# Remodelling a minibinder against a cotton disease resistance protein

The target, a Gossypium disease resistance protein or possibly one domain of it: MSWLILAPNLRDLVISWCPEMEEILSEEKLGEVADVIGISYPKPFLKLETLYLSCLPKLKSIYWDALPFPCLKLIHIGGCRELKKLPLNSNSAKGNLLSIEGSKDWWARVEWKNEATRDAFLPSFKLLY

The starting minibinder, 63 residues long: SPHIYIKDDRVIIPDPKSPNIELFFDSREEADEFKKELKELGEFSKKEFSVSRKNGRYVLRIR

The two are predicted to dock like this:
């Protein structure tokens, strides 16, 4: 889905029931898109408020690095069993009232770069039920 | 074939004609501009697009 770099004003991204999707943005494919359009690409999701991902059993990656997410308010992760990394560092979504919704089992499987990053986002976690 | 399943105590009925990807914008003009850019990509030449109002925003659906 590397064509998402063409939507700098995107507010909400909702993806559901894509059983073959393994990644949302690919470093390799983004390089190919940038070469075709002849420009460097900005960081994606600069205006994004909602990232809603549901029933993506093969999804492994949203973005290969951390992103600033200056407007992000909600991350919803449901039925994404292979998603173990979030594109977050301790400065991502800083100052936002962020909610990260997911199952307890999913949250326990998330691999954080370090404890400080985990501690920064633990207060944002909301159990879906 | 569409499948009915239960997720998070909700019954979910995937419609094979429903878009799997929804992109929300603050204005119809922004949604229409992005739709135009996507149509210029060869991989979307046979895709159907719709823009409608939802939750106070404009949603572009691709199917």
């Amino acid at each position: 889905m590397s064509w998402l770099i063409l939507a700098p004003n995107l507010r909400d991204l909702v993806i559901s029931w894509c059983p073959e999707m393994e990644e949302i943005l690919s470093e390799e494919k983004l390089g190919e898109v940038a070469d075709v359009i002849g420009i460097s690409y900005p960081k994606p999701f600069l205006k994004l408020e909602t990232l809603y991902l549901s029933c993506l059993p093969k999804l492994k990656s949203i973005y290969w690095d951390a992103l600033p997410f200056p407007c992000l308010k909600l991350i919803h992760i449901g039925g994404c069993r292979e998603l173990k990394k979030l594109p977050l560092n301790s400065n991502s979504a800083k100052g936002n009232l962020l909610s990260i919704e997911g199952s307890k089992d999913w949250w326990a499987r998330v691999e954080w770069k370090n404890e400080a990053t985990r501690d920064a986002f633990l207060p944002s976690f909301k159990l879906l039920y | 074939s569409p499948h009915i399943y239960i997720k998070d105590d909700r019954v979910i009925i995937p419609d094979p004609k429903s878009p799997n990807i929804e992109l929300f914008f603050d204005s119809r003009e922004e949604a229409d501009e992005f739709k135009k850019e996507l149509k210029e990509l060869g991989e979307f030449s046979k895709k159907e697009f719709s823009v409608s109002r939802k939750n106070g925003r404009y949603v572009l659906r691709i199917r």

The site is the edge of a target strand, R11 to S16, together with the N-terminal segment that carries W3, L6, A7, N9 and L10. The binder's third strand pairs with that edge through backbone hydrogen bonds from N20, E22 and F24. Binder L23, F25, F34, L38, F44 and I62 cover the largely hydrophobic N-terminal patch, while binder D26 and R57 form salt bridges with target R11, D12 and E49.

Every structure and outcome here is a computed view of the interface, and none comes from an experiment. Each mutant is made from, and compared with, the best design so far, which we call the template. Replacements are always in the binder.

## I21V, E43R, R57M and I62S

Following I21V, E43R, R57M and I62S, predicted affinity decreases sharply, and the binder has no reliable placement. In the template, binder I21 lies against target M1, I62 against target W3, and E43 only grazes W3. Methionine at 57 cannot keep the salt bridges to target D12 and E49, and serine at 62 offers tryptophan little nonpolar surface. Either could matter, but the replacements cannot be separated.

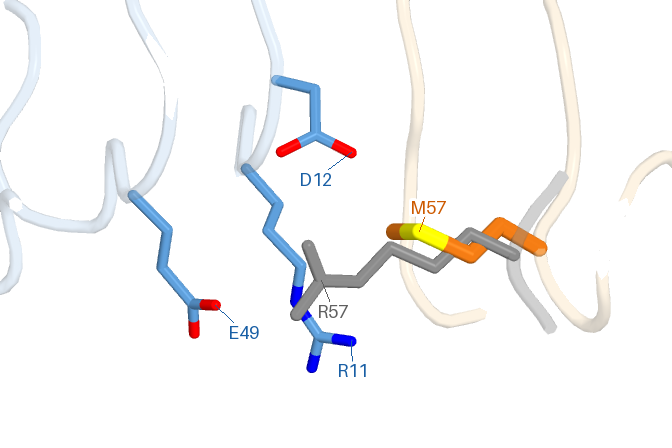
R57M beside target R11, D12 and E49, with the old side chain gray, the new one orange and target residues blue. Each close-up shows one of several predicted models, with close polar atoms joined by dashes; the description keeps to bonds found in a majority of the models.

## D9F, D26E and F34Y

On this prediction, D9F, D26E and F34Y would make binding much weaker, leaving no well-defined complex. Binder D9 has no steady contact in the template, D26 pairs with target R11, and F34, on the first helix, rests on target W3, L6 and A7. Glutamate keeps the charge but lengthens the reach, and tyrosine brings a hydroxyl to a greasy patch. The template stays.

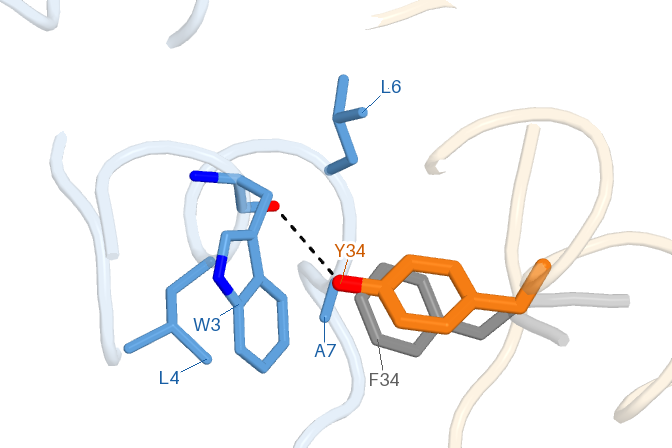
F34Y with target W3, L4, L6 and A7.

## K7V, D8K and D26A

The binder is altered by K7V, D8K and D26A. Its modelled grip is greatly loosened, and no convincing pose remains. Binder K7 and D8 have no lasting target contact, so the obvious casualty is the salt bridge from D26 to target R11. An indirect effect of the other two on the binder's fold is also possible.

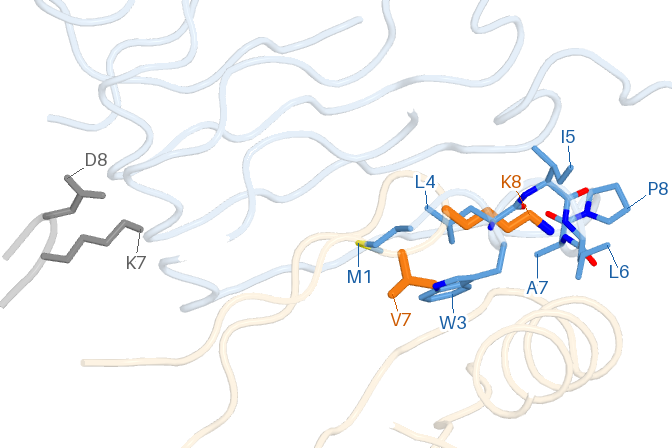
K7V and D8K, overlaid on the template's pose, with target M1 and W3 through P8.

## E22M, F24Y and F25D

With E22M, F24Y and F25D, computed affinity falls steeply, and the docking becomes uncertain. All three sit on the pairing strand. F25D is the natural suspect, because it puts a carboxylate where a phenyl ring lies against target A7, N9 and L10, though this mutant does not isolate it.

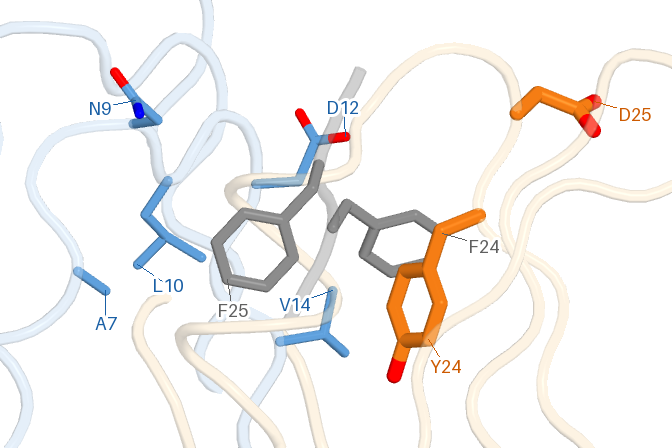
F24Y and F25D, overlaid on the template's pose, with target A7, N9, L10, D12 and V14.

## D9F

D9F alone is predicted to make binding far weaker, again with no trustworthy pose. This loop aspartate makes no steady target contact, so the interface does not explain the loss. It may support the binder's own turn. D9F could therefore account for the earlier result with D26E and F34Y, which leaves those two unjudged.

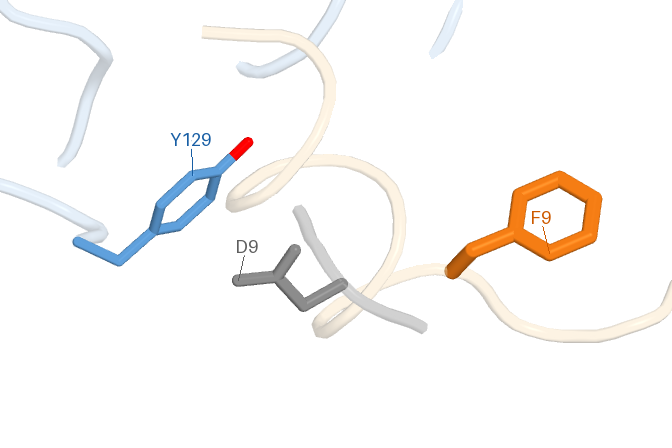
D9F, overlaid on the template's pose, with target Y129.

## N20Q, F24P, R57F and I62V

Introducing N20Q, F24P, R57F and I62V loosens the predicted grip drastically, and the binder finds no settled position. The backbone of binder F24 hydrogen-bonds to target R11 and D12, and proline has no amide hydrogen to donate. Phenylalanine at 57 also gives up the salt bridges. Either might suffice, so we learn little about the milder changes at 20 and 62.

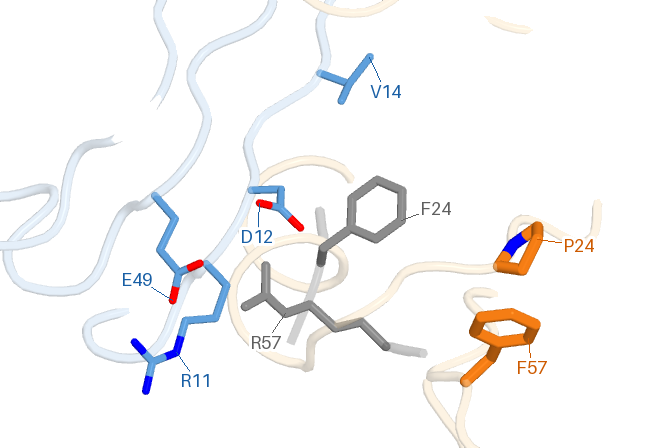
F24P and R57F, overlaid on the template's pose, with target R11, D12, V14 and E49.

## E22Y

Predicted affinity increases following E22Y. The glutamate holds target V14 only through the backbone, whereas tyrosine keeps that bond and lays its side chain on the valine. An aromatic ring covers a branched hydrophobic residue well, which probably explains the gain. The pose also shifts: binder N20 lets go of target W17 and C18, and binder F24 leaves V14. This mutant becomes the template.

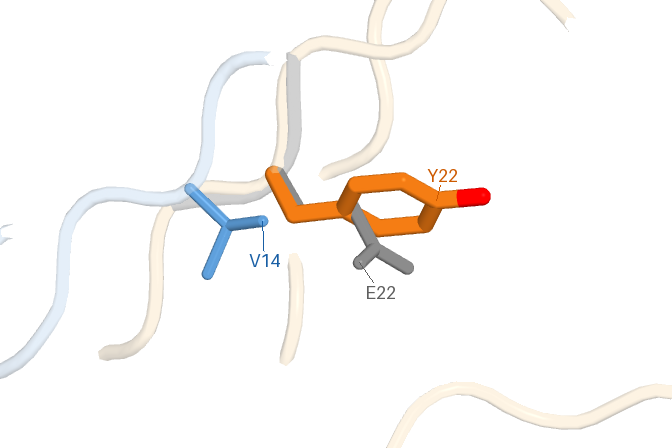
E22Y beside target V14.

## K17L, F25I, F34M and E37F

K17L, F25I, F34M and E37F together would make binding much weaker on this prediction, with no dependable pose. In the template, binder K17 and E37 merely brush target W17 and L6, respectively. F25 and F34 do the substantial packing, and removing both rings at once may undermine the hydrophobic patch, but no single replacement can be blamed.

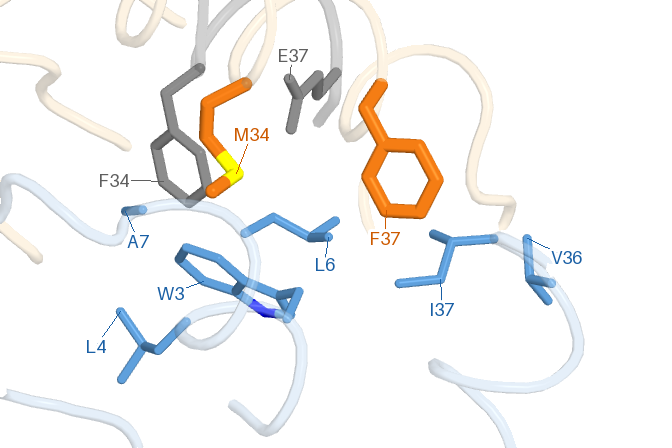
F34M and E37F with target W3, L4, L6, A7, V36 and I37.

## S18K and N20Q

The binder receives S18K and N20Q, and its computed grip tightens. Lysine at 18, like the serine, hardly reaches target S16 and W17. Glutamine at 20 keeps the backbone bond to S16 and now also rests against that residue, perhaps thanks to its extra methylene. That is the visible difference, although neither replacement is tested alone. Both are carried forward.

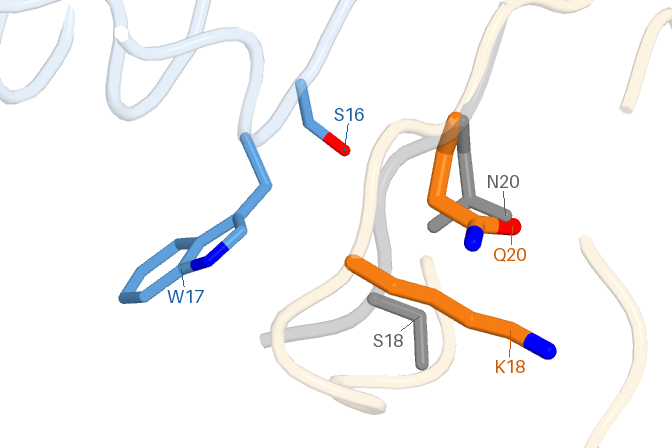
N20Q and S18K with target S16 and W17.

## I13V and K18W

After I13V and K18W, predicted affinity is essentially maintained. Valine at 13 still sits on target V14 and Y52, and even tryptophan at 18 stays peripheral. Binder R10 gains a salt bridge to target E101, while binder V11 moves from target V14 and Y52 to D12. These changes may cancel, and the template is kept.

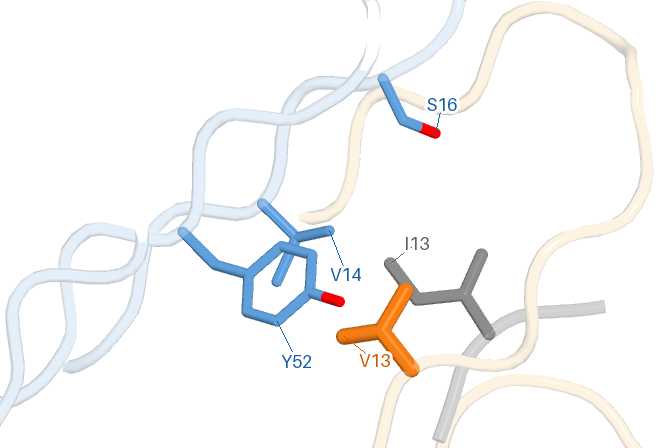
I13V with target V14, S16 and Y52.

## F34M, E37K and F44M

On this prediction, F34M, E37K and F44M would make binding stronger. The methionines keep the contacts of the rings they replace, M34 with target W3, L6 and A7, and M44 with W3. Lysine at 37 packs against target L6 and hydrogen-bonds to its backbone, presumably because it can donate to a carbonyl where glutamate cannot. Binder E43 also settles on W3, and binder R10 pairs with target E101.

Credit belongs to the set, which enters the template. F34M is evidently acceptable in this company, despite appearing earlier in a much weaker mutant.

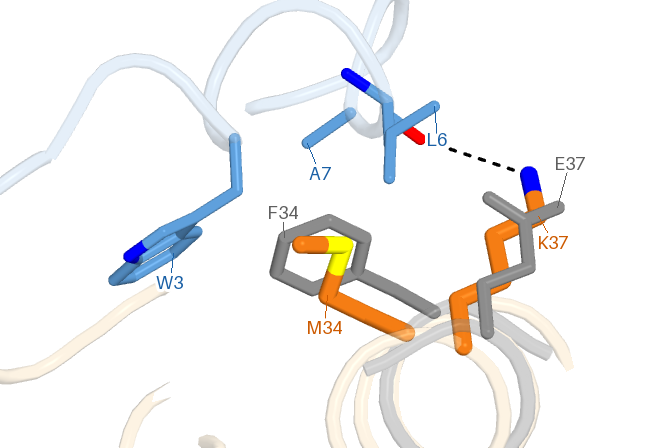
F34M and E37K with target W3, L6 and A7.

## V11P, K17G and E48R

V11P, K17G and E48R leave the modelled grip about as it was. Proline at 11 loses the valine's contacts with target V14 and Y52, glycine at 17 nearly loses target W17, and position 48 stays off the interface. New packing along the pairing strand, including binder L23 on target L13, may compensate. None of the three is adopted here.

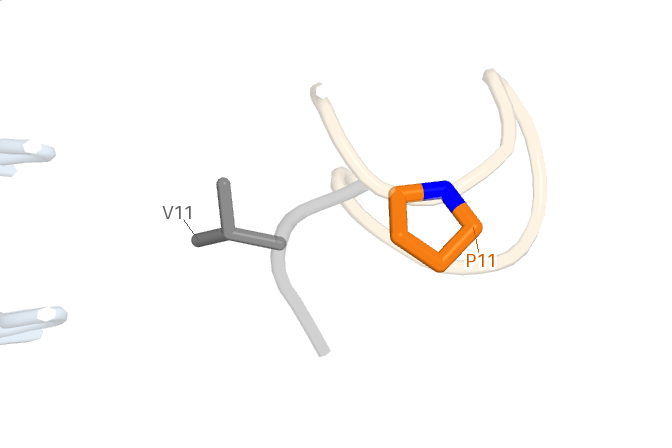
V11P, with the old binder overlaid on the new pose and no target residue near enough to draw.

## I6M, V11P, P16T and K54V

Following I6M, V11P, P16T and K54V, computed affinity increases. This time proline at 11 keeps the contacts with target V14 and Y52. Methionine at 6 gives up the isoleucine's contact with target D12, and neither T16 nor V54 engages the target steadily. Binder I21 trades target C18 for I15. The contacts offer no clear explanation, but all four join the template.

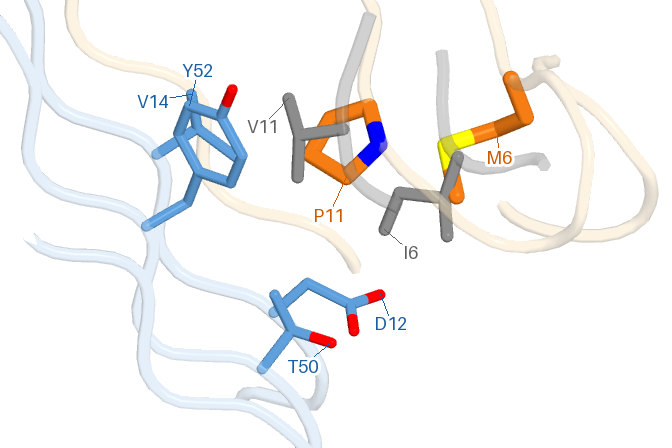
V11P and I6M with target D12, V14, T50 and Y52.

## F24H

F24H is expected to make binding weaker. Histidine preserves the backbone bonds to target R11 and D12, still packs on D12, and even adds a hydrogen bond to it. That bond may not repay the cost of taking a polar ring out of water. The template keeps its phenylalanine.

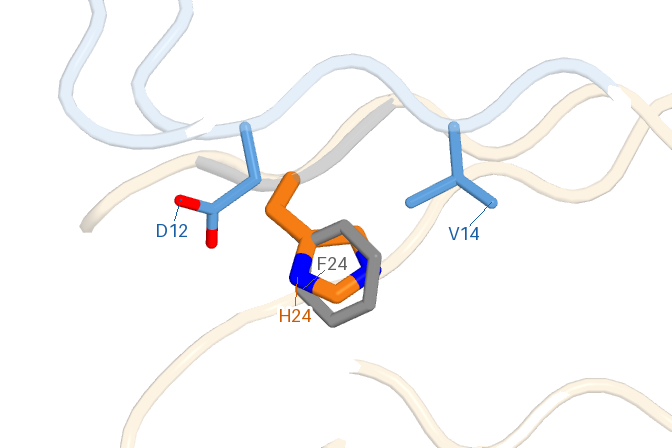
F24H with target D12 and V14.

## D15Q and D26S

With D15Q and D26S, the predicted grip is largely unchanged. Position 15 loses a marginal contact with target W17. Serine at 26 replaces the salt bridge to target R11 with a hydrogen bond, while binder L23 and F25 pick up packing nearby. The negative charge thus looks dispensable here, perhaps because a polar partner for R11 remains. The template stands.

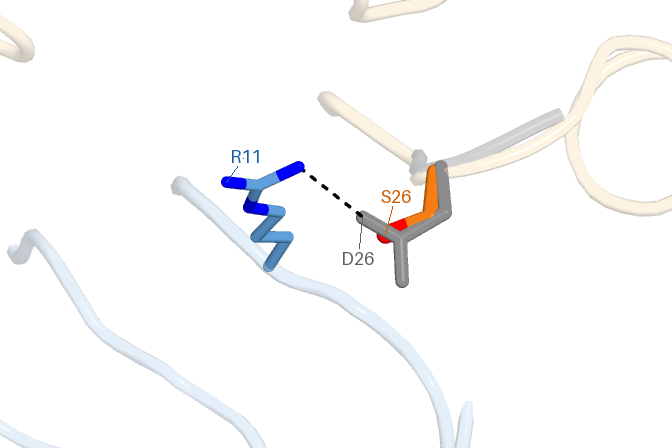
D26S beside target R11.

## P11Y and Y22W

Modelled affinity holds roughly steady following P11Y and Y22W. Tyrosine at 11 leaves target V14 and Y52 to pack on and hydrogen-bond with target D12. Tryptophan at 22 reproduces the tyrosine's backbone bond and packing with V14, suggesting that either aromatic can serve. Neither replacement is retained.

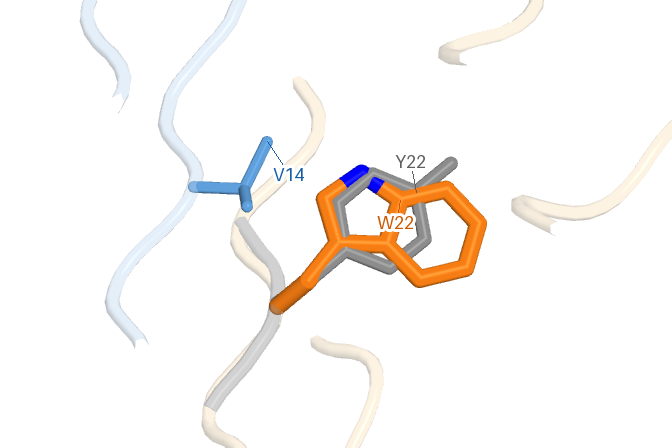
Y22W beside target V14.

## F24W

On this prediction, F24W would weaken binding. The backbone bonds and the packing on target D12 survive, and binder I21 moves from target I15 to C18, so there is no obvious defect. Taken with F24H, the result suggests that this position prefers the size and wholly nonpolar ring of phenylalanine, which stays.

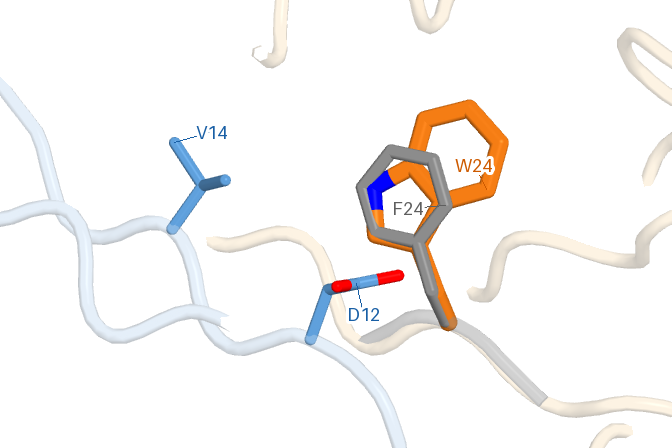
F24W with target D12 and V14.

## I13P

The binder is altered by I13P alone, and its predicted grip is tightened. Proline keeps the packing on target V14 and Y52 and drops the isoleucine's contact with target S16. Since it adds no contact, the benefit may come from stiffening this binder loop in a suitable shape. Proline goes into the template.

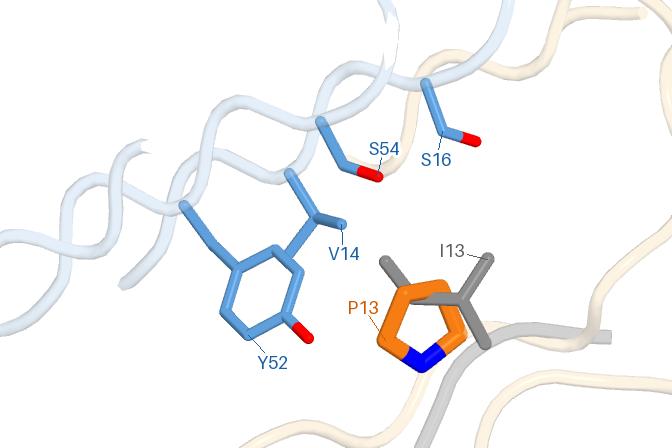
I13P with target V14, S16, Y52 and S54.

## P13Y

Predicted affinity decreases following P13Y. Tyrosine still reaches target V14 and Y52, and binder D15 gains a hydrogen bond to target W17. However, binder I4 loses V14, and binder P11 loses target V14 and T50. The bulky ring may push its neighbours away, as well as giving up proline's rigidity. The template is unchanged.

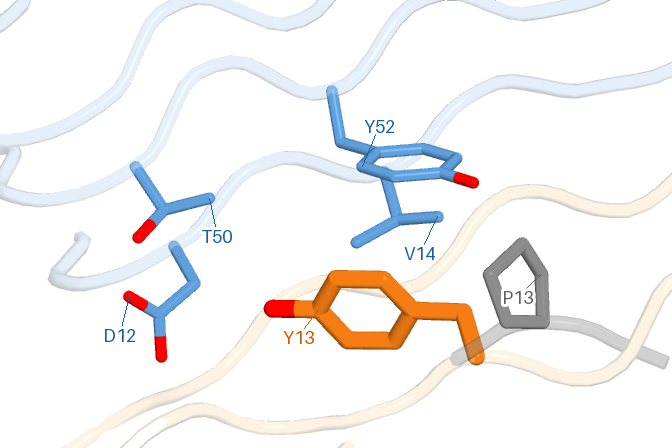
P13Y with target D12, V14, T50 and Y52.

## The resulting design

The best design overall is the I13P mutant: SPHIYMKDDRPIPPDTKKPQIYLFFDSREEADEMKKKLKELGEMSKKEFSVSRVNGRYVLRIR

It carries I6M, V11P, I13P, P16T, S18K, N20Q, E22Y, F34M, E37K, F44M and K54V. It is predicted to bind far better than the starting design, with a confidently modelled interface.

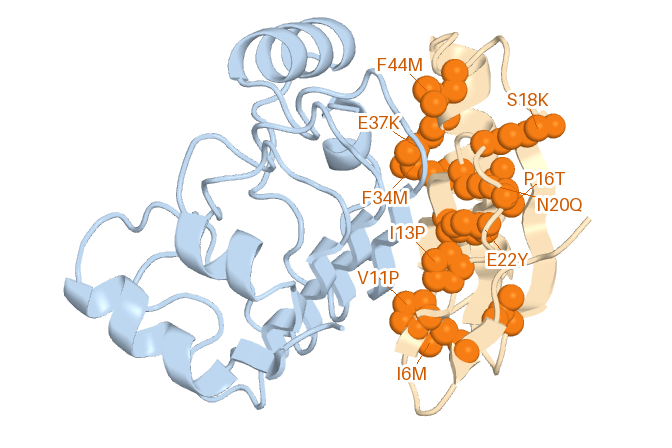
The final complex, with the target pale blue, the binder pale orange and side chains that differ from the start as orange spheres.

## What this target wants

The predictions favor a strand paired with target R11 to S16 through binder positions 20, 22 and 24, with an aromatic at 22 over target V14 and phenylalanine at 24. Compact nonpolar residues at binder 11 and 13 suit target V14 and Y52, with proline preferred at 13.

Around target W3, L6, A7 and L10, the favored designs keep hydrophobic side chains at binder 23, 25, 34, 38, 44 and 62, with methionine acceptable at 34 and 44 and lysine at 37 reaching the L6 backbone. They also keep arginine at 57 for target D12 and E49, arginine at 10 for target E101, and a polar partner at 26 for target R11, though these are not tested singly.

The clearest replacements to avoid, on these predictions, are histidine or tryptophan at 24, tyrosine at 13, and phenylalanine at 9, even though that position has no steady target contact. Proline at 24, aspartate at 25 and loss of the arginine at 57 are also suspect, but appear only alongside other changes.